Side-chain replacements in a minibinder for a clostridial carbonic anhydrase

The binder covers a patch of carbonic anhydrase from Clostridia formed by the strands at the end of the chain, the turn between them and the neighboring helices. This surface mixes nonpolar side chains with acidic ones, and the 65-residue binder meets it mainly with its first strand and first helix.

Target sequence: MSRCHACVLTCMDYRIQYPVSRWLENKGLKENYDYIALPGASRNFLSEGKVAMIETSIRLHQIKEVYLIHHEDCGAYGLGNLPVEEQLKRQEEDMRQAAQVIKARYPHLVIHLVFVHLDGSILEV

Starting binder sequence: GRVRVTVDLSKLPGNPRLAARTRRRLARRLAGADEFSVEYSGAPSPRVARSFDRSLRARVRRLRQ

Predicted structure:
């Protein structure tokens, strides 16, 4: 039976791929997470009203944790000219709403909300 | 709440002004948290990591006053 610990839903942005992969390895998740990369990351669940993409990971790999990973200067938001604190505030609102949608169906999942700055620092909120 | 930060010091420019900007931003976020932890990676030396950490925590303390 194929199992992995986590499902990671992140943005496709090339600037964060390596920092995110290193960060996940440092958390002990090397070769132990499903990876979904979409413009706007978890915002996609809100506009579609569905968590279908992570449901495959839940059903097939019996994951225990979900990582929602957003980042500074995300093109899907178009807020890159604003102070980074405003970008974070807007994206954090979306991540928390997506977490609520997921928790409503899968209350056993541990959900992490993550924001990646372009300076290389990573904030877990 | 709890806030967890990972800082990759290898990605900070060698320019002290840009490193200070990052430190100020982090301090503002951490000052509002009940608890926080900071992990460092990529420091050119342990002294660089300790210096950054000391300055960060000092600024957090000032903001909480």
């Amino acid at each position: 039976m194929s199992r992995c610990h986590a499902c990671v839903l992140t943005c496709m942005d090339y600037r964060i791929q390596y920092p995110v992969s290193r960060w996940l390895e440092n958390k002990g998740l090397k070769e132990n997470y499903d990876y979904i990369a979409l413009p706007g990351a978890s915002r996609n669940f809100l506009s579609e009203g569905k968590v279908a993409m992570i449901e495959t990971s839940i059903r097939l790999h019996q994951i225990k944790e979900v990582y929602l990973i957003h980042h500074e200067d995300c093109g899907a938001y178009g807020l890159g000219n604003l102070p980074v604190e405003e970008q974070l505030k807007r994206q954090e609102e979306d991540m928390r709403q997506a977490a609520q949608v997921i928790k409503a169906r899968y209350p056993h999942l541990v959900i992490h909300l993550v924001f990646v700055h372009l300076d290389g620092s990573i904030l877990e909120v | 709440g709890r806030v967890r930060v990972t800082v990759d010091l290898s990605k900070l420019p060698g320019n002290p002004r840009l490193a200070a900007r990052t430190r100020r931003r982090l301090a503002r976020r951490l000052a509002g948290a009940d608890e926080f932890s900071v992990e460092y990676s990529g420091a050119p030396s342990p002294r660089v990591a300790r210096s950054f950490d000391r300055s960060l925590r000092a600024r957090v303390r000032r903001l909480r006053q």

All structures and outcomes here are computed, and none has been checked by experiment. Each mutant is made from the running best, initially the starting binder, and compared with it. Replacements are always in the binder.

1. What does R4H do in the first strand, where Arg4 rests against target Glu124 and shares a backbone hydrogen bond with it? The replacement is predicted to impair binding and is dropped. The mutant has no reliable placement on the target, so contacts cannot supply a reason.

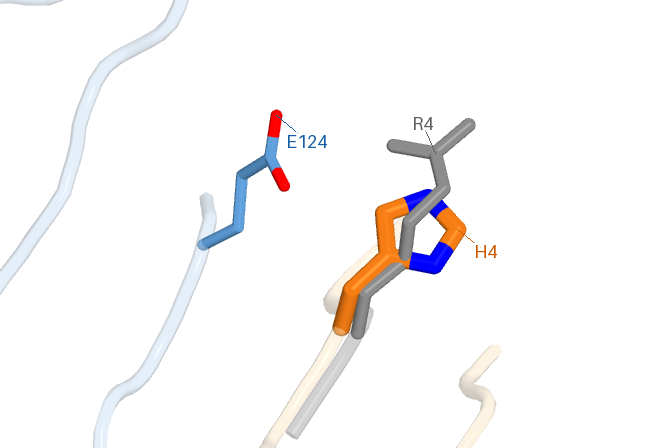
R4H beside target Glu124, with the old side chain in gray, the new one in orange and target residues in blue. Here and below, any dashes link polar atoms that lie close in one sampled model; the text follows the consensus of the predictions, so the two can differ.

2. How does R23Y/R50E fare, changing an arginine in each helix, neither in steady contact with the target? The calculation disfavors it, and both arginines stay. No dependable complex emerges. Lost positive charge might matter near an acidic surface, but neither replacement is tested alone.

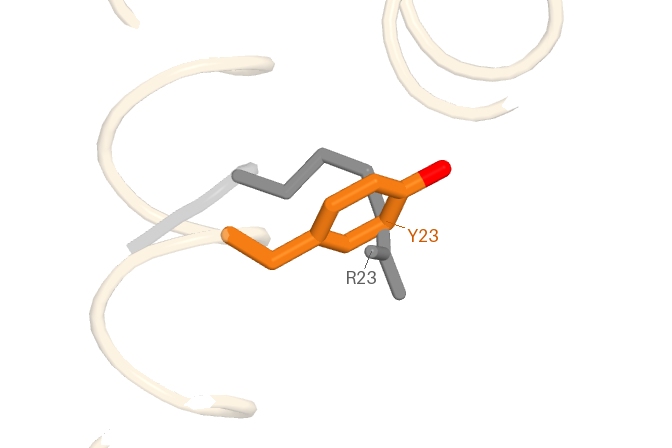
R23Y, with no target residue near enough to draw.

3. What follows from R25K/L26R in the first helix? Arg25 lies against target Val84 and His117, hydrogen-bonds to His117 and Ser121 and forms a salt bridge with Asp119, while binder Leu26 grazes Ser121. The pair is predicted to be damaging and is set aside. Its position on the target is uncertain, and either replacement could be responsible.

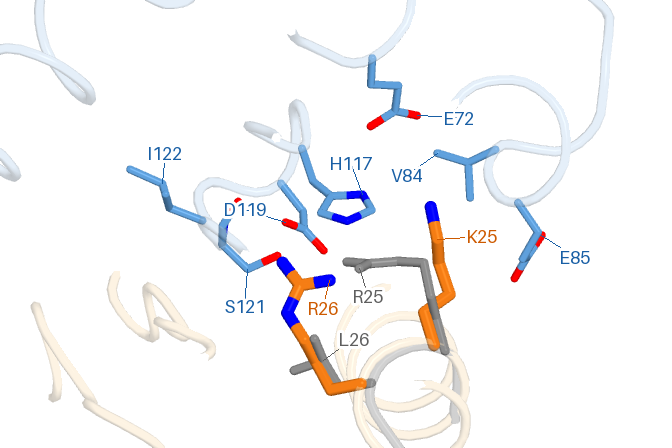
R25K/L26R laid onto the earlier design's pose, with target Glu72, Val84, His117, Asp119 and Ser121.

4. What about V5A/K11R, where strand residue Val5 brushes target Ile122 and Leu123, and loop residue Lys11 rests on target Gly120? This mutant is predicted to be advantageous and becomes the running best. Ala5 and Arg11 keep those contacts, while binder Arg25 switches its salt bridge from target Asp119 to Glu72. The contacts do not reveal which replacement helps.

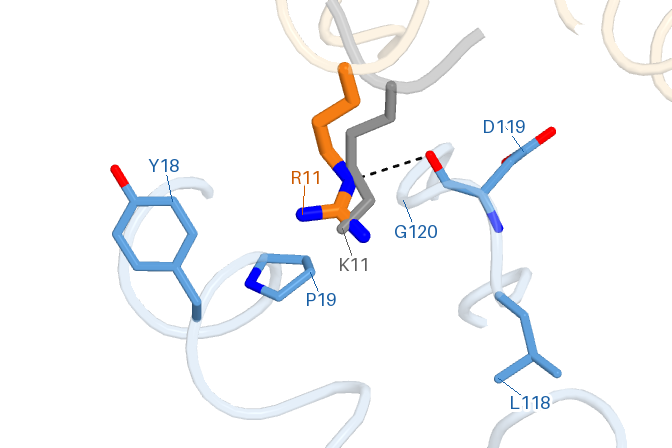
K11R near target Leu118, Asp119 and Gly120.

5. What happens with R25L, given that Arg25 now pairs with target Glu72 and leans on Val84? Predicted binding improves greatly, making this the running best. Leu25 nestles against target Val84 and His117, which probably suit a compact nonpolar side chain. Binder Arg21 takes over the salt bridge to Glu72, and binder Val3 meets target Val125. Binder Arg4 loses its packing against target Glu124, and binder Arg29 nears the like-charged target Arg96.

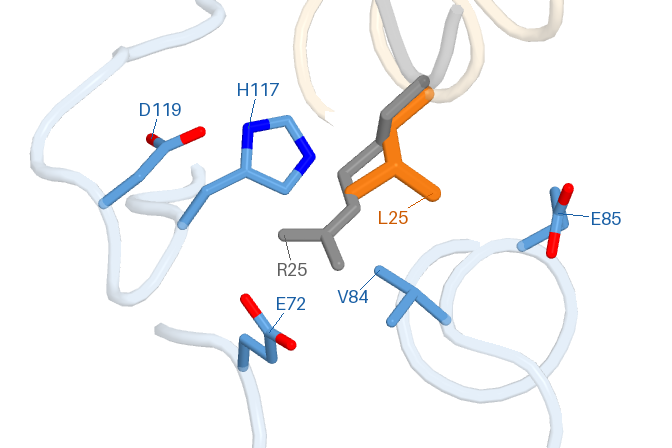
R25L among target Glu72, Val84, Glu85, His117 and Asp119.

6. How does R4L/R11K compare, when Arg4 pairs its backbone with target Glu124, and Arg11 contacts target Gly120 and hydrogen-bonds to the backbone of Asp119? It is strongly disfavored by the calculation and is discarded. The mutant cannot be placed with confidence. Lysine may be a poor substitute for arginine's branched hydrogen-bonding tip, but the loss of Arg4 could matter as much.

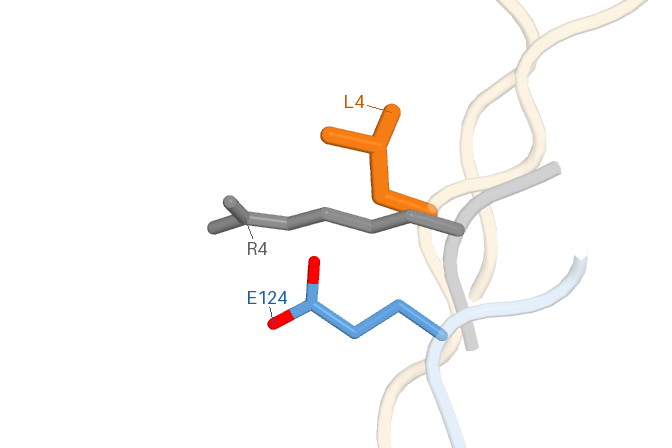
R4L laid onto the earlier design's pose, beside target Glu124.

7. What is the effect of L26N, at a helix position that now sits against target Ser121 and Leu123? It is predicted to be very damaging, so Leu26 stays. Asn26 hydrogen-bonds to Ser121 but gives up the packing against Leu123. That nonpolar contact seems worth more than the new bond, even with an added salt bridge from binder Arg24 to target Glu85.

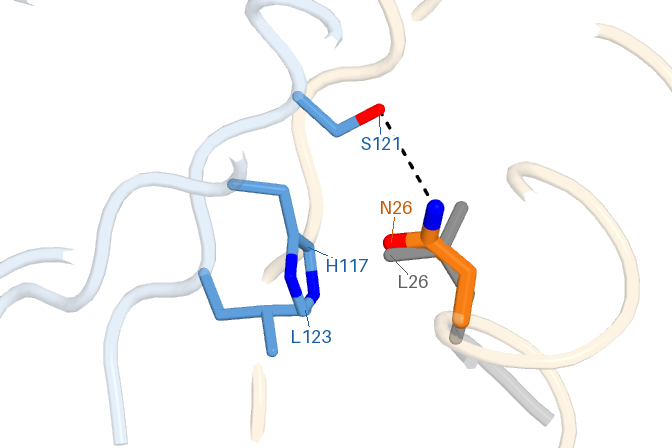
L26N facing target His117, Ser121 and Leu123.

8. Does G32E matter, when Gly32 in the first helix has no lasting contact with the target? The calculation favors it, and it joins the running best. Glu32 makes no lasting contact either, so the interface offers no explanation. Glutamate may stabilize the helix better than flexible glycine does.

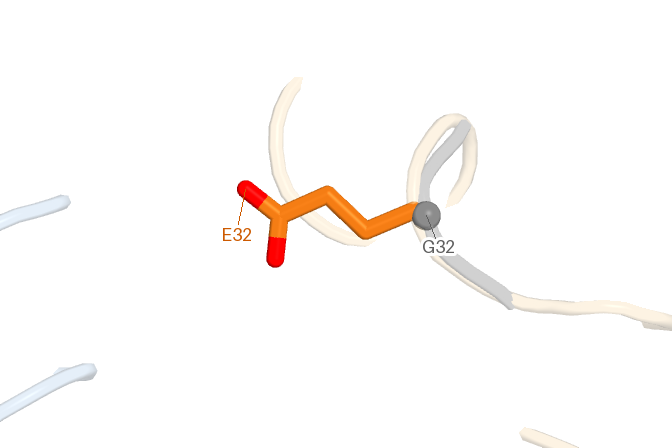
G32E, with no target residue within drawing range.

9. What comes of S41T in the second strand, where Ser41 has no steady partner on the target? It is predicted to be tolerated, with essentially no change, and is not carried forward. Thr41 only skims target Asn26, probably too lightly for its extra methyl group to count.

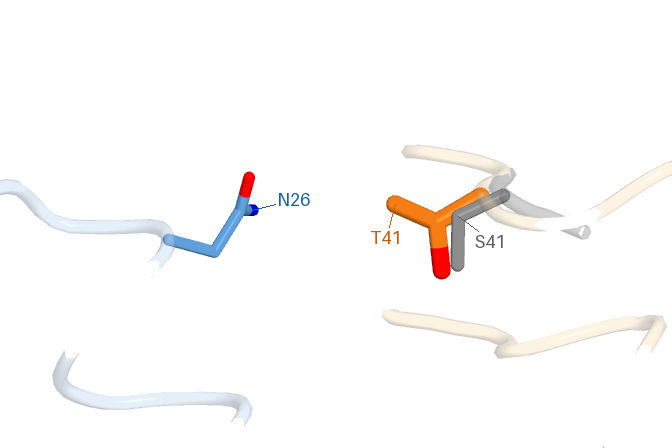
S41T near target Asn26.

10. How does T22R turn out, where Thr22 in the first helix touches target Asp119 and hydrogen-bonds to it? It is predicted to impair binding severely, and Thr22 is kept. Arg22 forms a salt bridge with Asp119, but binder Arg21 loses target Glu72 and binder Leu26 loses target Ser121. Despite some new contacts elsewhere, the long side chain appears to disturb how the helix sits.

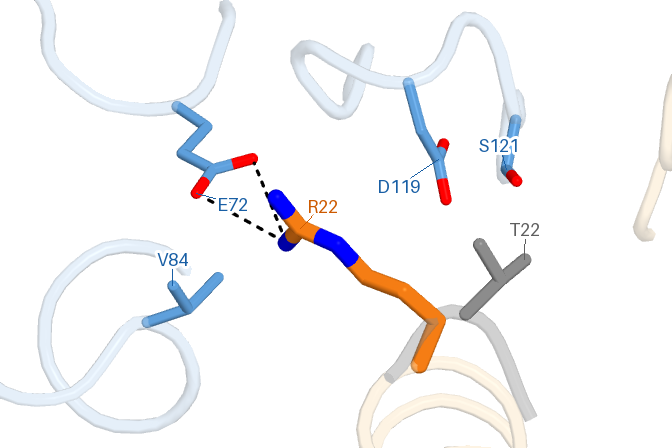
T22R among target Glu72, Val84, Asp119 and Ser121.

11. What does P13R bring to a loop position with no persistent target contact? The replacement is predicted to improve binding and enters the running best. Arg13 also finds no steady partner, but binder Leu18 now settles against target Asp119. Removing proline may let the loop adjust, or the added charge may complement the acidic surface.

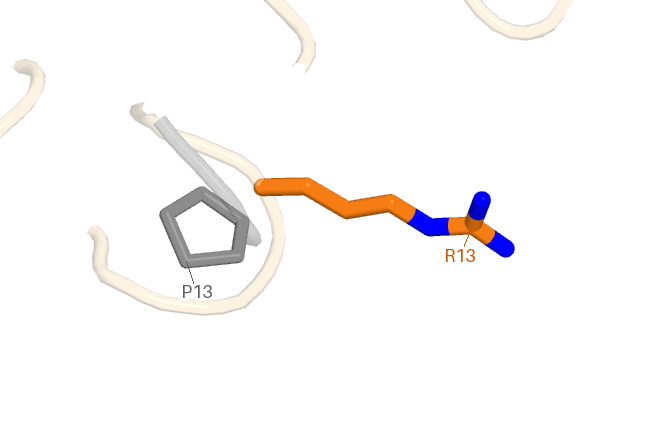
P13R, with no target residue close enough to show.

12. How is R2I/L18E received, with Arg2 grazing target Glu124 and Val125, and Leu18 in the first helix resting on target Asp119? The calculation disfavors the pair, and neither is kept. Ile2 retains the light contacts and binder Leu12 reaches Asp119, but Glu18 puts a negative charge beside that same aspartate. Repulsion is a plausible cause, though it is not separated from the effect of R2I.

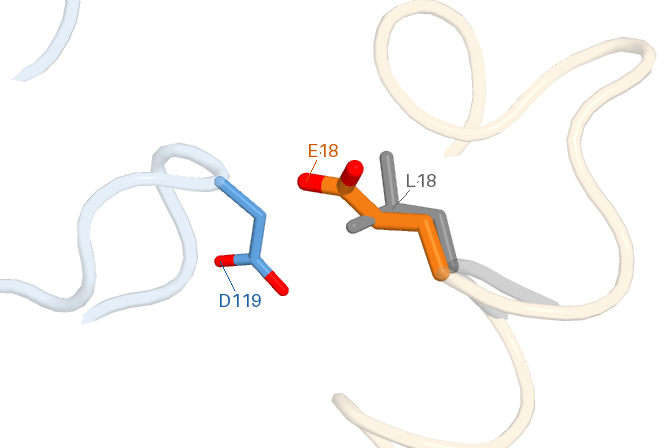
L18E next to target Asp119.

13. What results from V3M, where Val3 in the first strand lies against target Val125? It is predicted to be damaging, leaving the running best unchanged. Met3 reaches both Leu123 and Val125 of the target, and binder Leu30 also meets Leu123. These added contacts do not explain the result, although valine generally suits a strand better.

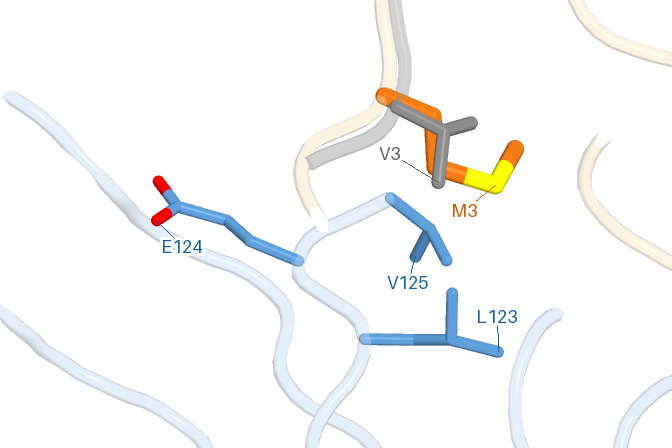
V3M alongside target Leu123, Glu124 and Val125.

14. What about G1Q/R11K, where Gly1 has no regular partner and Arg11 engages target Gly120 and the backbone of Asp119? This mutant is predicted to impair binding and is dropped. Gln1 brushes target Glu92 and Val125, and binder Arg4 gains a salt bridge to target Glu124, but Lys11 scarcely reaches Asp119. The lost hold on the target's turn is a likely cause, though G1Q may contribute.

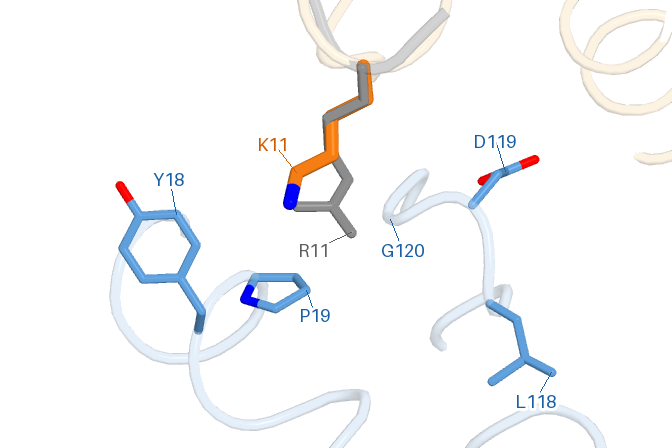
R11K near target Leu118, Asp119 and Gly120.

15. Where does R2H/T22R stand, given Arg2's light touch on target Glu124 and Val125 and Thr22's hydrogen bond to target Asp119? The calculation heavily disfavors it, so the running best holds. His2 keeps the light touch, while Arg22 meets target His117 and pairs with Asp119. Binder Arg11 and Leu18 lose their contacts with the turn. Since T22R alone also fares very poorly, it probably accounts for much of the decline.

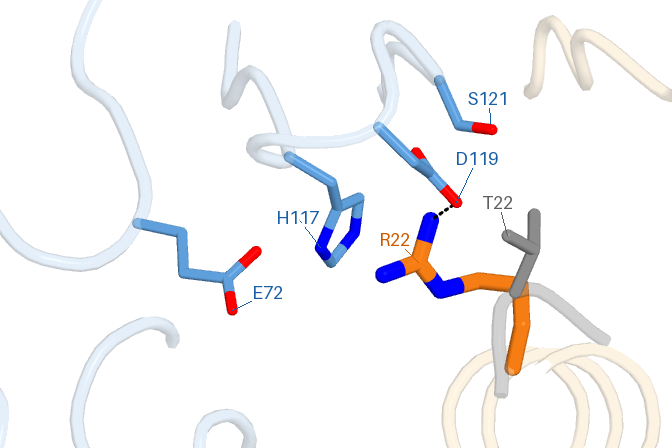
T22R among target Glu72, His117, Asp119 and Ser121.

16. What does L25R do, restoring the starting residue where Leu25 meets target Val84 and His117? It is predicted to be highly damaging, and leucine stays. Arg25 touches both, hydrogen-bonds to His117 and pairs with target Asp119. However, binder Leu26 leaves target Ser121 and Leu123, and binder Arg21 loses target Glu72, suggesting that arginine fits here at its neighbors' expense.

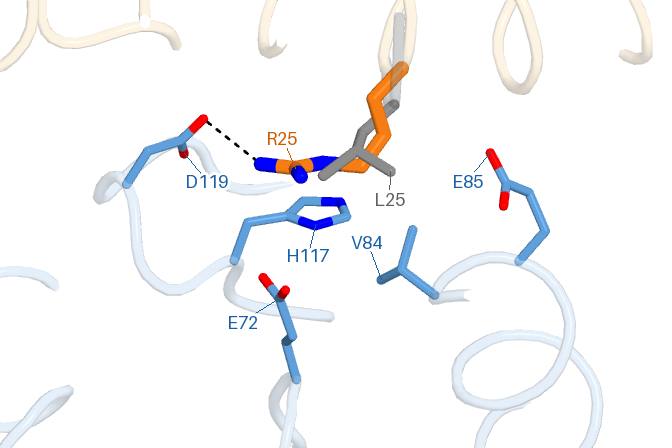
L25R among target Glu72, Val84, Glu85, His117 and Asp119.

17. How does A5V/R21Y fare, where Ala5 skims target Ile122 and Leu123, and Arg21 in the first helix forms a salt bridge with target Glu72? It is predicted to impair binding greatly and is not adopted. No trustworthy bound arrangement is found. Tyrosine cannot supply the salt bridge, which may explain the loss, but the return of Val5 could share the blame.

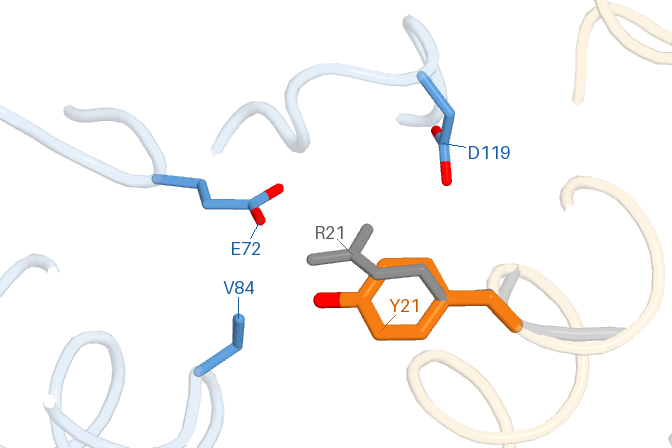
R21Y laid onto the earlier design's pose, with target Glu72, Val84 and Asp119.

The best design overall is mutant 11, which carries V5A/K11R/P13R/R25L/G32E. The calculation favors it far above the start and models its interface with confidence.

Its sequence: GRVRATVDLSRLRGNPRLAARTRRLLARRLAEADEFSVEYSGAPSPRVARSFDRSLRARVRRLRQ

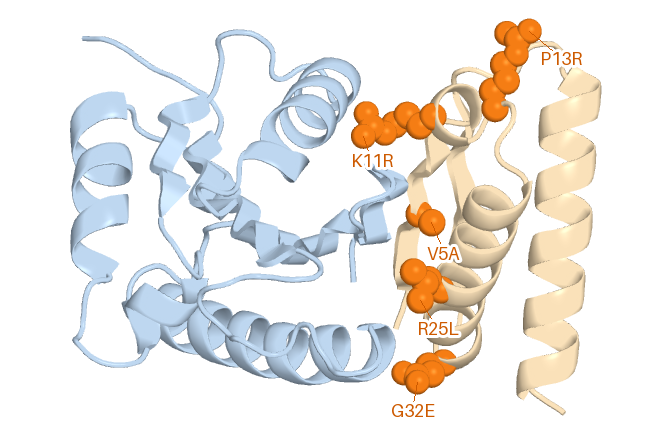
The whole final complex, with the target in pale blue, the binder in pale orange and side chains that differ from the start as orange spheres.

The predictions favor a binder that pairs a strand with the target's strand and lays a helix alongside. On the strand, binder Arg4 and Thr6 make backbone hydrogen bonds to target Glu124 and Ile122, Thr6 also engages target Trp23, and valine is preferred to methionine at position 3, beside target Val125. In the following loop, arginine appears preferable to lysine at position 11, against target Asp119 and Gly120.

On the helix, the predictions favor nonpolar leucines at positions 25 and 26, covering target Val84, His117, Ser121 and Leu123, and a small hydrogen-bonding threonine at position 22, facing target Asp119. Around this center, binder Arg21, Arg28 and Arg29 pair with target Glu72, Glu85 and Glu92, respectively. Binder Arg13 and Glu32 are favored without steady contacts of their own.

The predictions argue against arginine at position 22 or 25, polar asparagine at 26 and, less certainly, an acidic side chain near target Asp119. On this surface, a new salt bridge or hydrogen bond is not expected to improve binding when it costs the helix its packing.